Client: How does this nanobody sit on its target, the regulatory protein RecX from Lachnospiraceae?

Target, possibly a single domain: MTVTDITEISKKKSKVFLDTDLCFALYKSELRTYRIEKNAEISQECYDTLMNEVLLKRAKLRCMNLLKSRDYTEYQLRIKLRQGVYPEEIIDAAIAYVASYGYVNDFRYAQNYIEYAGNTKSRRQIENSLASKGVSKDTIEHAYEQCSEEDSVTAEEELIHRLLEKKHFDREHATYEECQKMIGFLYRRGFVPDKIYKAVGRCEE

Starting nanobody: EVQLVESGGGLVQTGDSLRLSCAASGSTSDIFQMAWFRQAPGKQRELVARVILRGYIDYADFAKVRFTISRDTAKQTVYLQMSSLRPEDTAVYYCAVDVLLPEYWGQGTQVTVSS

Predicted starting complex, target first:
């Protein structure tokens, strides 16, 4: 296989293009070590070394360095690795490695997020956020199935009451207009009508 | 490099408790996992329990109720508290540490549970 182009990404890194339509980033020191130049032929042995001993190890290290500081979803790691110009096969292998040891785990991520965010966000808000982070619908549903029904109901009702307190809503002295505004506010935040009416009451003249 | 020293194995009776220790030394700043594995005669090595990043713990099904893993981060030491031991728990218990590559293993400590 032949190097068709090399373009600079930064002072230290270059993007290497092969005649197989594959591209990846190497440090300039690696270009010298492996004699990677425009129009140079790359042996199968050199290619295998670049993929398995240089790029794969570097991608694994990148994932682990990210995971050292906080949890990520598999999708978030994939996005980070794409920014580093790794081939998709290398990205797949690096993510599979960190997943096989439990260093990344979308179900655990969802459980922790539900527990943490349940004090400040409705279930619908949490589901939307998890989906935007690349957690599958089935994983989200499974994470909620593991939560106690009583704990989930209690947390959401307490969240509604906390929001009412923050808005200085006085159920006993609220005007019709104040009640209607509050019901609309809670409805738009994704709370279910039954819980809204339980907390706010019926706004009657 | 990481060096591992296991201790706490021995001969005990059914129903007894035993605490295994594994101390890690050397280049320990980048440890991602500390784990216990075991290998009974004629069987494959199997995970018992592990502590991974941010203190997440993973147990094999057979260990969930009777065994407890813990880590002393200051000493870089992992412990396996084994309770209600049975003859089926007889094995060599190995400590393992992952620092990306390579993975490091202890020499193993023998646990023998008599009837």
């Amino acid at each position: 296989m032949t190097v068709t182009d090399i373009t600079e990404i930064s002072k230290k890194k270059s993007k290497v293009f092969l005649d197989t339509d594959l591209c990846f980033a190497l440090y300039k020191s690696e270009l010298r070590t492996y004699r990677i130049e425009k129009n140079a032929e790359i042996s199968q042995e050199c290619y295998d070394t670049l993929m398995n001993e240089v790029l794969l190890k570097r991608a694994k290290l990148r994932c682990m360095n990210l995971l050292k500081s906080r949890d990520y979803t598999e999708y978030q790691l994939r996005i980070k690795l794409r920014q580093g110009v790794y081939p998709e096969e290398i990205i797949d292998a690096a993510i599979a490695y960190v997943a096989s040891y439990g260093y990344v785990n979308d179900f655990r991520y969802a459980q922790n997020y539900i527990e943490y965010a349940g004090n400040t966000k409705s279930r619908r808000q949490i589901e939307n956020s998890l989906a935007s982070k690349g957690v599958s619908k089935d994983t989200i549903e499974h994470a909620y199935e593991q939560c106690s029904e009583e704990d989930s109901v209690t947390a959401e009702e307490e969240l509604i009451h906390r929001l009412l307190e923050k808005k200085h809503f006085d159920r006993e002295h609220a005007t019709y207009e104040e009640c209607q505004k509050m019901i609309g506010f809670l409805y738009r935040r994704g709370f279910v009508p039954d819980k809204i009416y339980k907390a706010v009451g019926r706004c009657e003249e | 490099e990481v060096q591992l020293v296991e201790s706490g194995g021995g001969l005990v009776q059914t129903g007894d408790s035993l605490r295994l220790s594994c101390a890690a030394s050397g280049s320990t700043s980048d440890i991602f996992q500390m784990a216990w594995f075991r290998q009974a005669p004629g069987k494959q090595r199997e995970l018992v329990a592990r502590v991974i990043l941010r203190g997440y713990i993973d147990y094999a099904d057979f260990a969930k109720v009777r065994f407890t893993i813990s880590r002393d981060t200051a000493k870089q030491t992992v412990y396996l508290q084994m309770s209600s031991l049975r003859p089926e728990d007889t094995a060599v218990y190995y400590c393992a540490v992952d620092v990306l590559l390579p993975e490091y293993w202890g020499q193993g400590t023998q646990v023998t549970v008599s009837s």

Consultant: Numbering runs sequentially along each chain. In the binder's CDR2, R50 and I52 lie against the target's Y101 to Y103 stretch, while R54 and Y56 meet its loop residue D71. CDR1 covers target M64, K68 and Y103, and CDR3 reaches the helical residues K57 and L61. The structures are computed, and every change in binding is a prediction rather than a measurement. Each trial is compared with the reference, the best design so far.

Client: The first substitution is F32M, where the binder's phenylalanine rests on target M64, K68 and Y103. What happens?

Consultant: Predicted affinity is essentially unchanged, so the reference stays. Methionine touches the same residues, suggesting that a ring is unnecessary here.

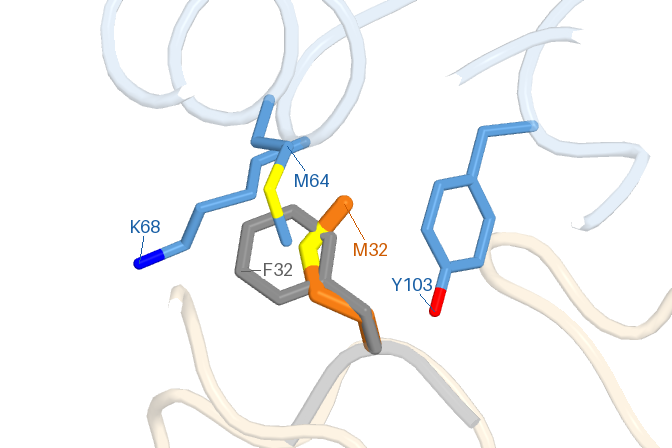
F32M beside target M64, K68 and Y103, with the old side chain gray, the new one orange and target residues blue. Here and below, any dashes link polar atoms that lie close in one sampled model; only those that persist from model to model count as bonds in the text.

Client: Binder R50 leans on target Y101. What about R50P?

Consultant: Predicted affinity is far lower, and no reliable pose emerges. Proline removes a long, charged side chain and may also distort the backbone.

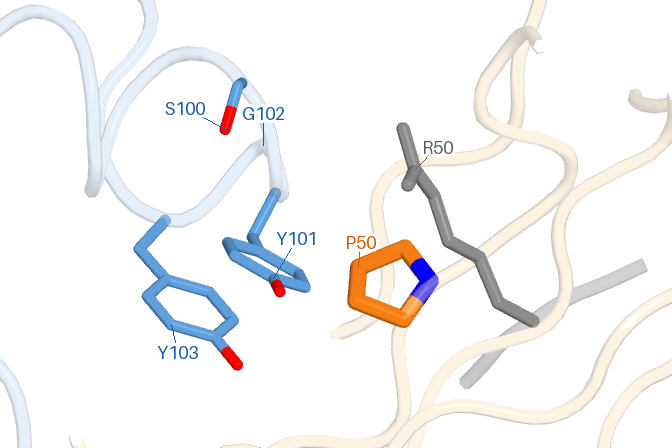
R50P with target S100, Y101, G102 and Y103.

Client: And R50K, at that same contact with target Y101?

Consultant: It gives lower predicted affinity, so arginine stays. Lysine keeps the charge and hydrogen-bonds to the target's Y101 backbone, but loses the packing, which may need arginine's broad, flat end.

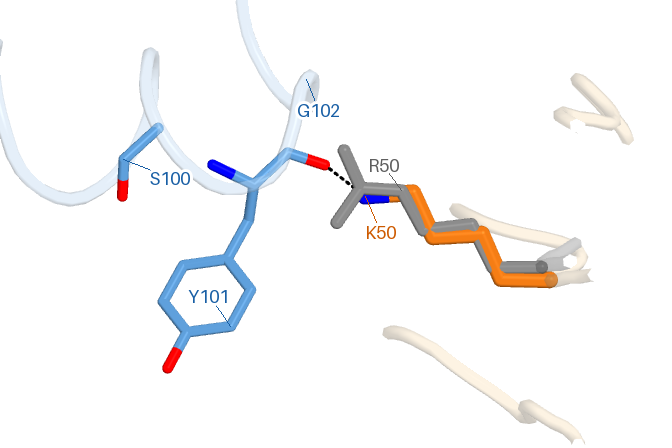
R50K near target S100, Y101 and G102.

Client: What does Q33M do in CDR1, where glutamine touches target Y103?

Consultant: Predicted affinity is higher, and Q33M enters the reference. Methionine lies against target Y101 and Y103, whose rings plausibly suit a nonpolar neighbor. Binder R50 gains a hydrogen bond to the target's Y101 backbone, and binder L53 reaches target M64 and Y103, though binder L101 leaves target K57.

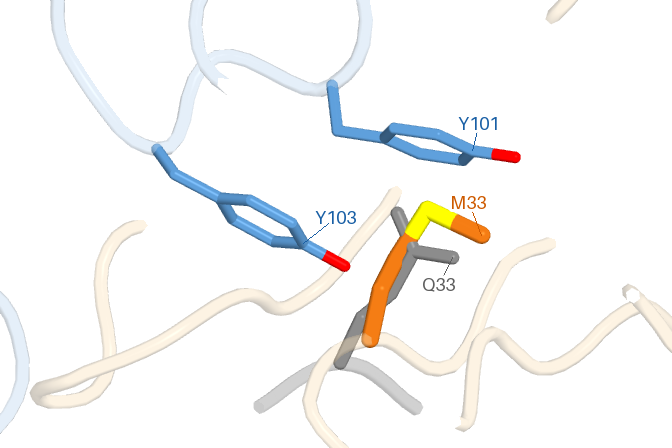
Q33M with target Y101 and Y103.

Client: Next is L53I/D98P. Binder L53 touches target M64, L67 and Y103, while binder D98 hydrogen-bonds to target Y97 and Y103 and rests on Y101.

Consultant: The pair makes predicted affinity much lower and is dropped. The binder's placement becomes uncertain. Proline might disrupt CDR3, or isoleucine's branching might fit poorly, but their effects cannot be separated.

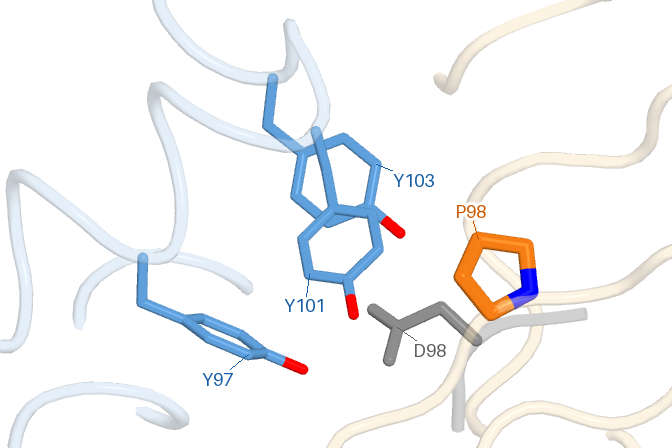
D98P beside target Y97, Y101 and Y103.

Client: What about R54V? This arginine lies along target K68, S69 and R70, hydrogen-bonds to the S69 backbone and forms a salt bridge with D71.

Consultant: Far lower affinity is predicted, with no dependable pose. Valine is short and uncharged, so it probably cannot replace those polar links.

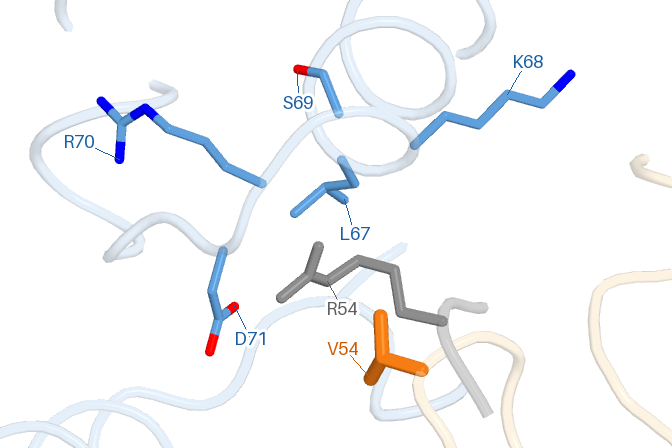
R54V with target residues L67 through D71.

Client: Binder I52 sits against target G102 and Y103. How does I52W fare?

Consultant: Predicted affinity is much lower, and the complex cannot be modelled confidently. Glycine lets the binder approach the target's backbone closely, likely leaving too little room for tryptophan.

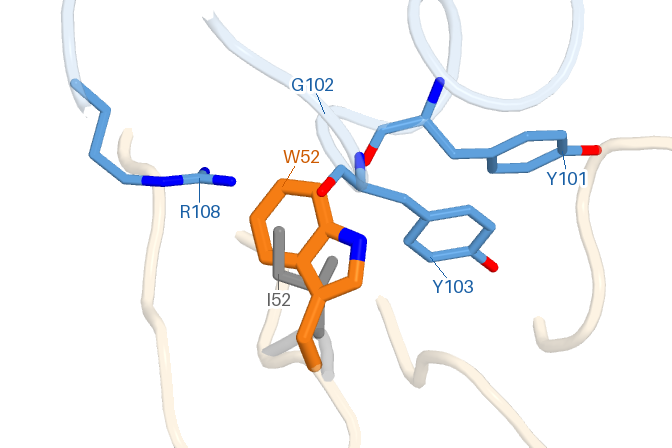
I52W laid onto the earlier design's pose, with target Y101, G102, Y103 and R108.

Client: D98R reverses a CDR3 charge beside target Y97, Y101 and Y103. What follows?

Consultant: Predicted affinity comes out higher, so D98R joins Q33M in the reference. Arginine hydrogen-bonds to target Y97 and Y101 and lies against the latter; its reach and flat, cationic end may suit these rings. Binder L101 gains contact with target K57 and L61, while binder M33 loses both its tyrosine contacts, so even a retained substitution can change roles.

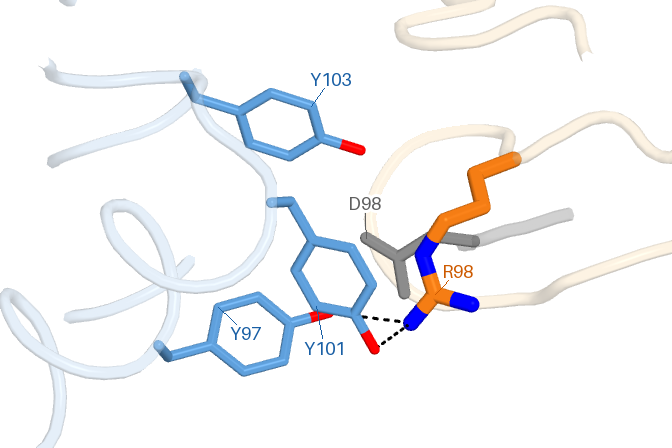
D98R among target Y97, Y101 and Y103.

Client: Binder R54 now hydrogen-bonds to the backbone of target L67 and K68, touches R70 and pairs with D71. What does R54E do?

Consultant: This reversal leaves predicted affinity far lower. There is no trustworthy pose, but glutamate would be expected to repel target D71.

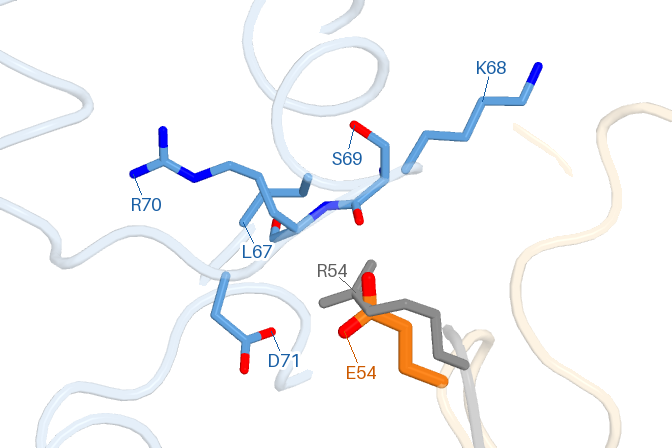
R54E laid onto the earlier design's pose, with target L67 through D71.

Client: Consider F32L/Y56H. Binder F32 covers target M64, K68 and Y103; binder Y56 hydrogen-bonds to target D71 and N112 and rests against D71 and R108.

Consultant: Together they give much lower predicted affinity, and neither is kept. Leucine preserves phenylalanine's contacts, whereas histidine retains only target R108. The lost hydrogen bonds are a plausible cause, though neither substitution is tested alone.

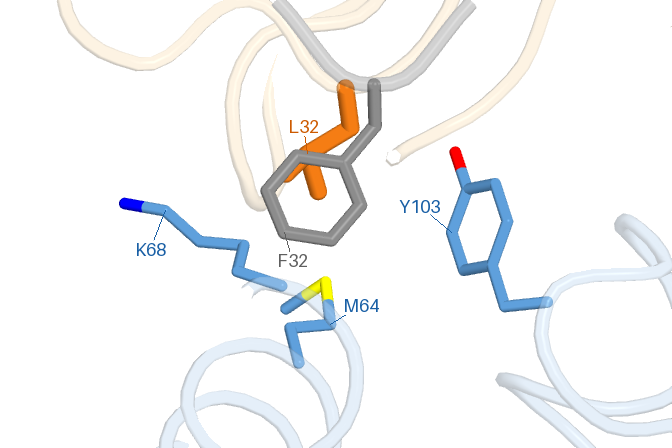
F32L with target M64, K68 and Y103.

Client: What about R54Q, replacing the arginine that holds the target's backbone and D71?

Consultant: Predicted affinity is far lower, without a settled pose. Glutamine can donate hydrogen bonds, so polarity alone seems insufficient without arginine's charge and length.

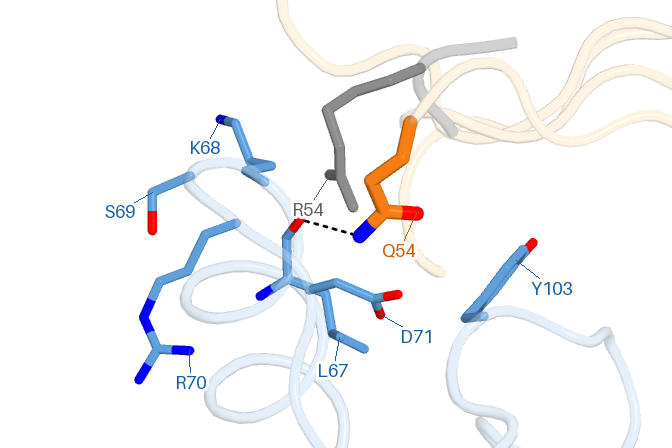
R54Q beside target L67 through D71 and Y103.

Client: And Y56L, where the tyrosine meets target D71, R108 and N112?

Consultant: Affinity is predicted to be much lower, and the pose is uncertain. Leucine lacks the ring and hydroxyl that probably let tyrosine both lie against target R108 and reach its polar partners.

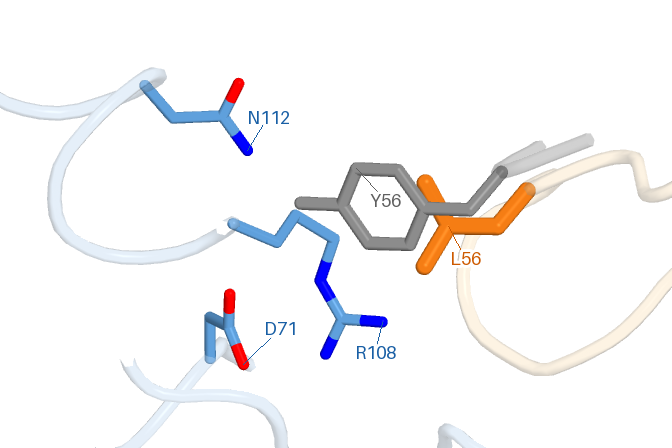
Y56L with target D71, R108 and N112.

Client: R54G removes the side chain spanning the target's L67 backbone and D71. What is the result?

Consultant: Predicted affinity is again far lower, with no convincing placement. Glycine offers no salt bridge and may also loosen CDR2.

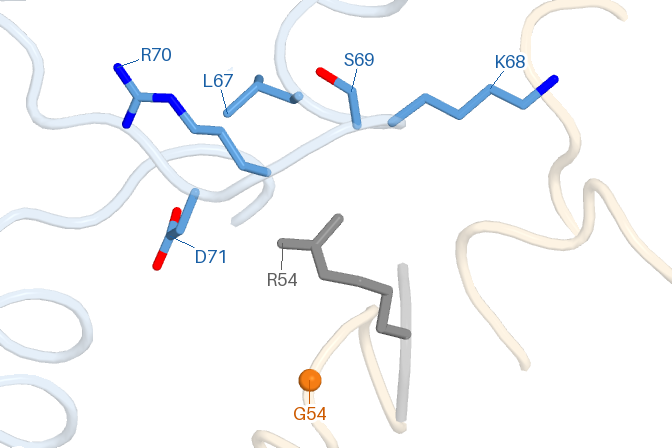
R54G near target residues L67 through D71.

Client: How about S29D/F32M? Binder S29 has no persistent target contact, and F32 still covers target M64, K68 and Y103.

Consultant: The pair has higher predicted affinity, and both enter the reference. Binder D29 makes no lasting contact, M32 keeps the same partners, and L101 adds target M64. F32M alone is neutral in the starting design, hinting at a role for aspartate, perhaps through long-range attraction to the target's lysines. But the background differs, and the contacts do not settle the cause.

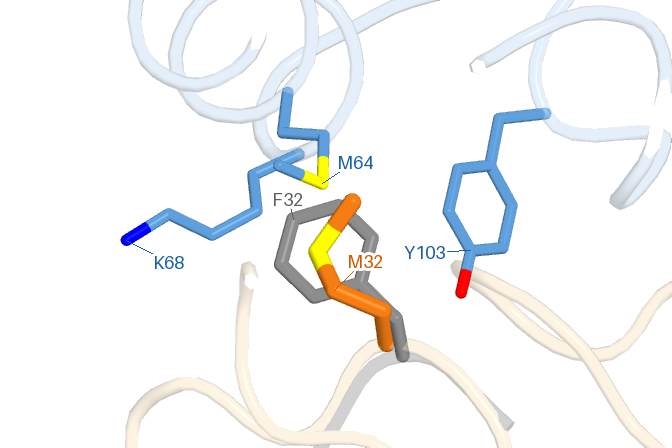
F32M against target M64, K68 and Y103.

Client: Binder R50 now both leans on target Y101 and hydrogen-bonds to its backbone. What does R50Y give?

Consultant: It gives much lower predicted affinity and no reliable pose. An aromatic ring apparently cannot stand in for a flexible, positive side chain here.

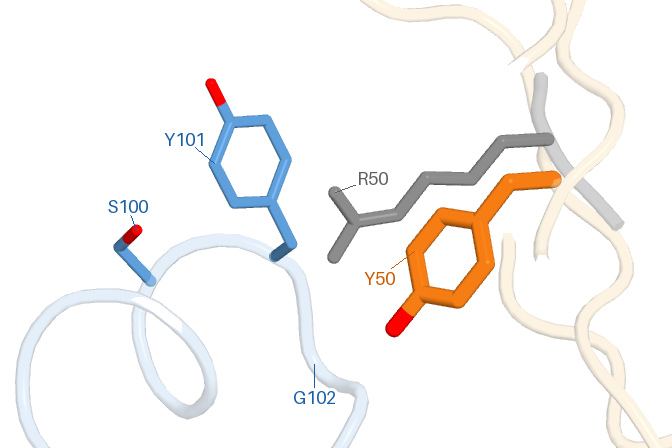
R50Y with target S100, Y101 and G102.

Client: What about M32V, shortening the side chain on target M64, K68 and Y103?

Consultant: Predicted affinity holds about level, and methionine stays. Valine touches only target M64, while binder R98 shifts its hydrogen bonding from target Y97 and Y101 to Y103. Position 32 seems tolerant, perhaps because the interface can adjust around it.

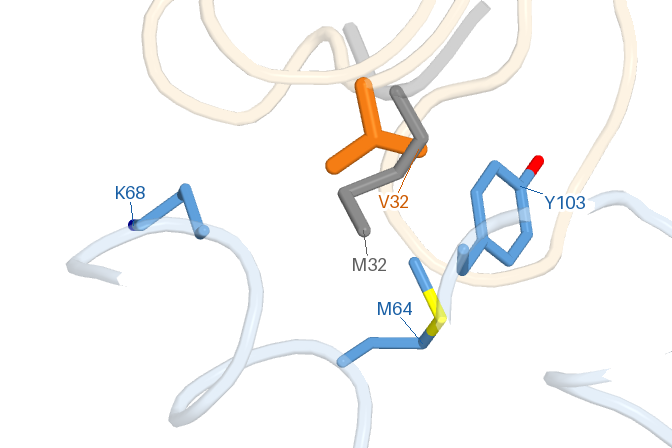
M32V beside target M64, K68 and Y103.

Client: And R50L, at the arginine holding target Y101?

Consultant: Far lower affinity is predicted, with the binder's position unresolved. Among the replacements here, only lysine retains a clear pose, suggesting that length and positive charge both matter.

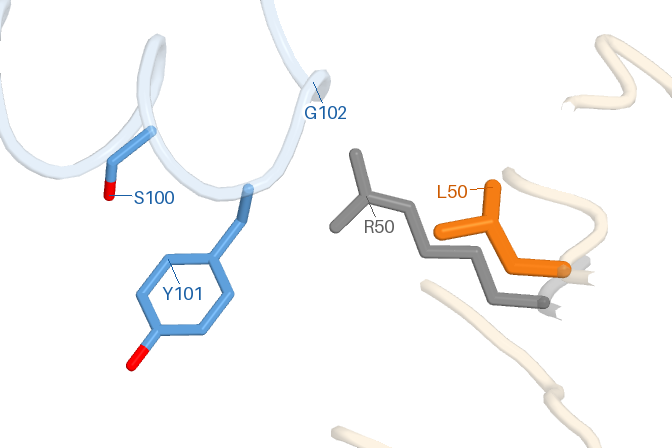
R50L near target S100, Y101 and G102.

Client: I52L swaps isomers against target G102 and Y103. How does that do?

Consultant: Predicted affinity is much lower, so isoleucine stays. Leucine keeps both contacts, but binder L53 trades target L67 and Y103 for K68, and binder L100 leaves target L61. As with tryptophan, the likely problem is shape: even moving a branch may displace the neighbors.

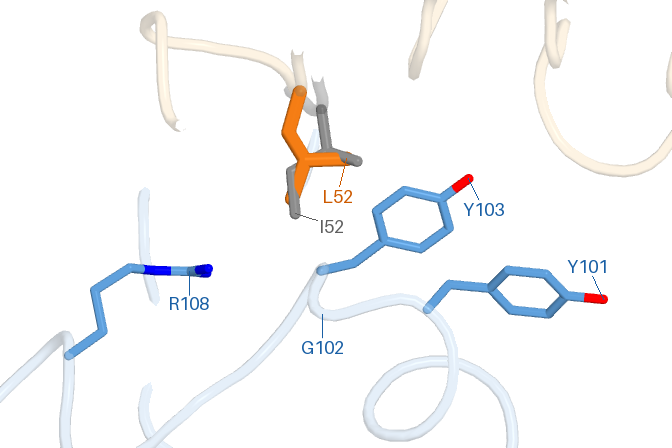
I52L with target Y101, G102, Y103 and R108.

Client: Which design is best overall?

Consultant: It carries S29D/F32M/Q33M/D98R, with far higher predicted affinity than the start and a confidently modelled interface.

Its sequence: EVQLVESGGGLVQTGDSLRLSCAASGSTDDIMMMAWFRQAPGKQRELVARVILRGYIDYADFAKVRFTISRDTAKQTVYLQMSSLRPEDTAVYYCAVRVLLPEYWGQGTQVTVSS

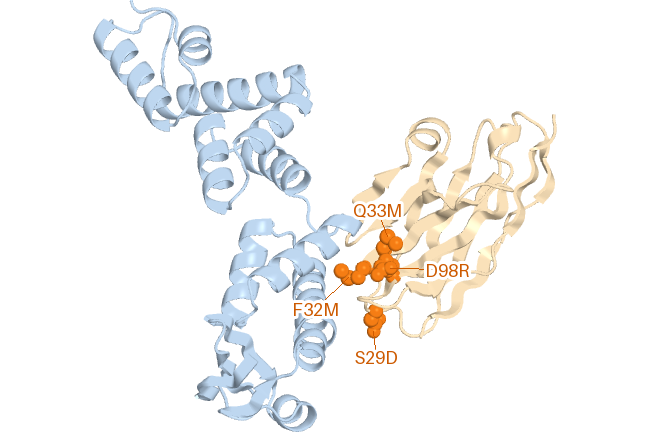
The final complex, with the target pale blue, the binder pale orange and side chains that differ from the start as orange spheres.

Client: So what does this target want from a binder?

Consultant: The predictions favor preserving CDR2: arginine at 50 for target Y101, isoleucine at 52 against target G102 and Y103, arginine at 54 for target D71 and the nearby backbone, and tyrosine at 56 for target D71, R108 and N112.

Around that core, they favor arginine at binder position 98 among the target's tyrosines, methionine at 33, although its direct contacts do not persist, and aspartate at 29 together with methionine at 32. Position 32 accepts several nonpolar shapes. Binder D30 pairs with target K68, and binder L100 and L101 cover the helix around target L61 and M64, though these positions are untested.

The predictions argue against removing the positive charge at binder position 50 or 54, enlarging or rebranching 52, or giving up tyrosine's hydrogen bonds at 56, and they suggest caution with proline at the interface.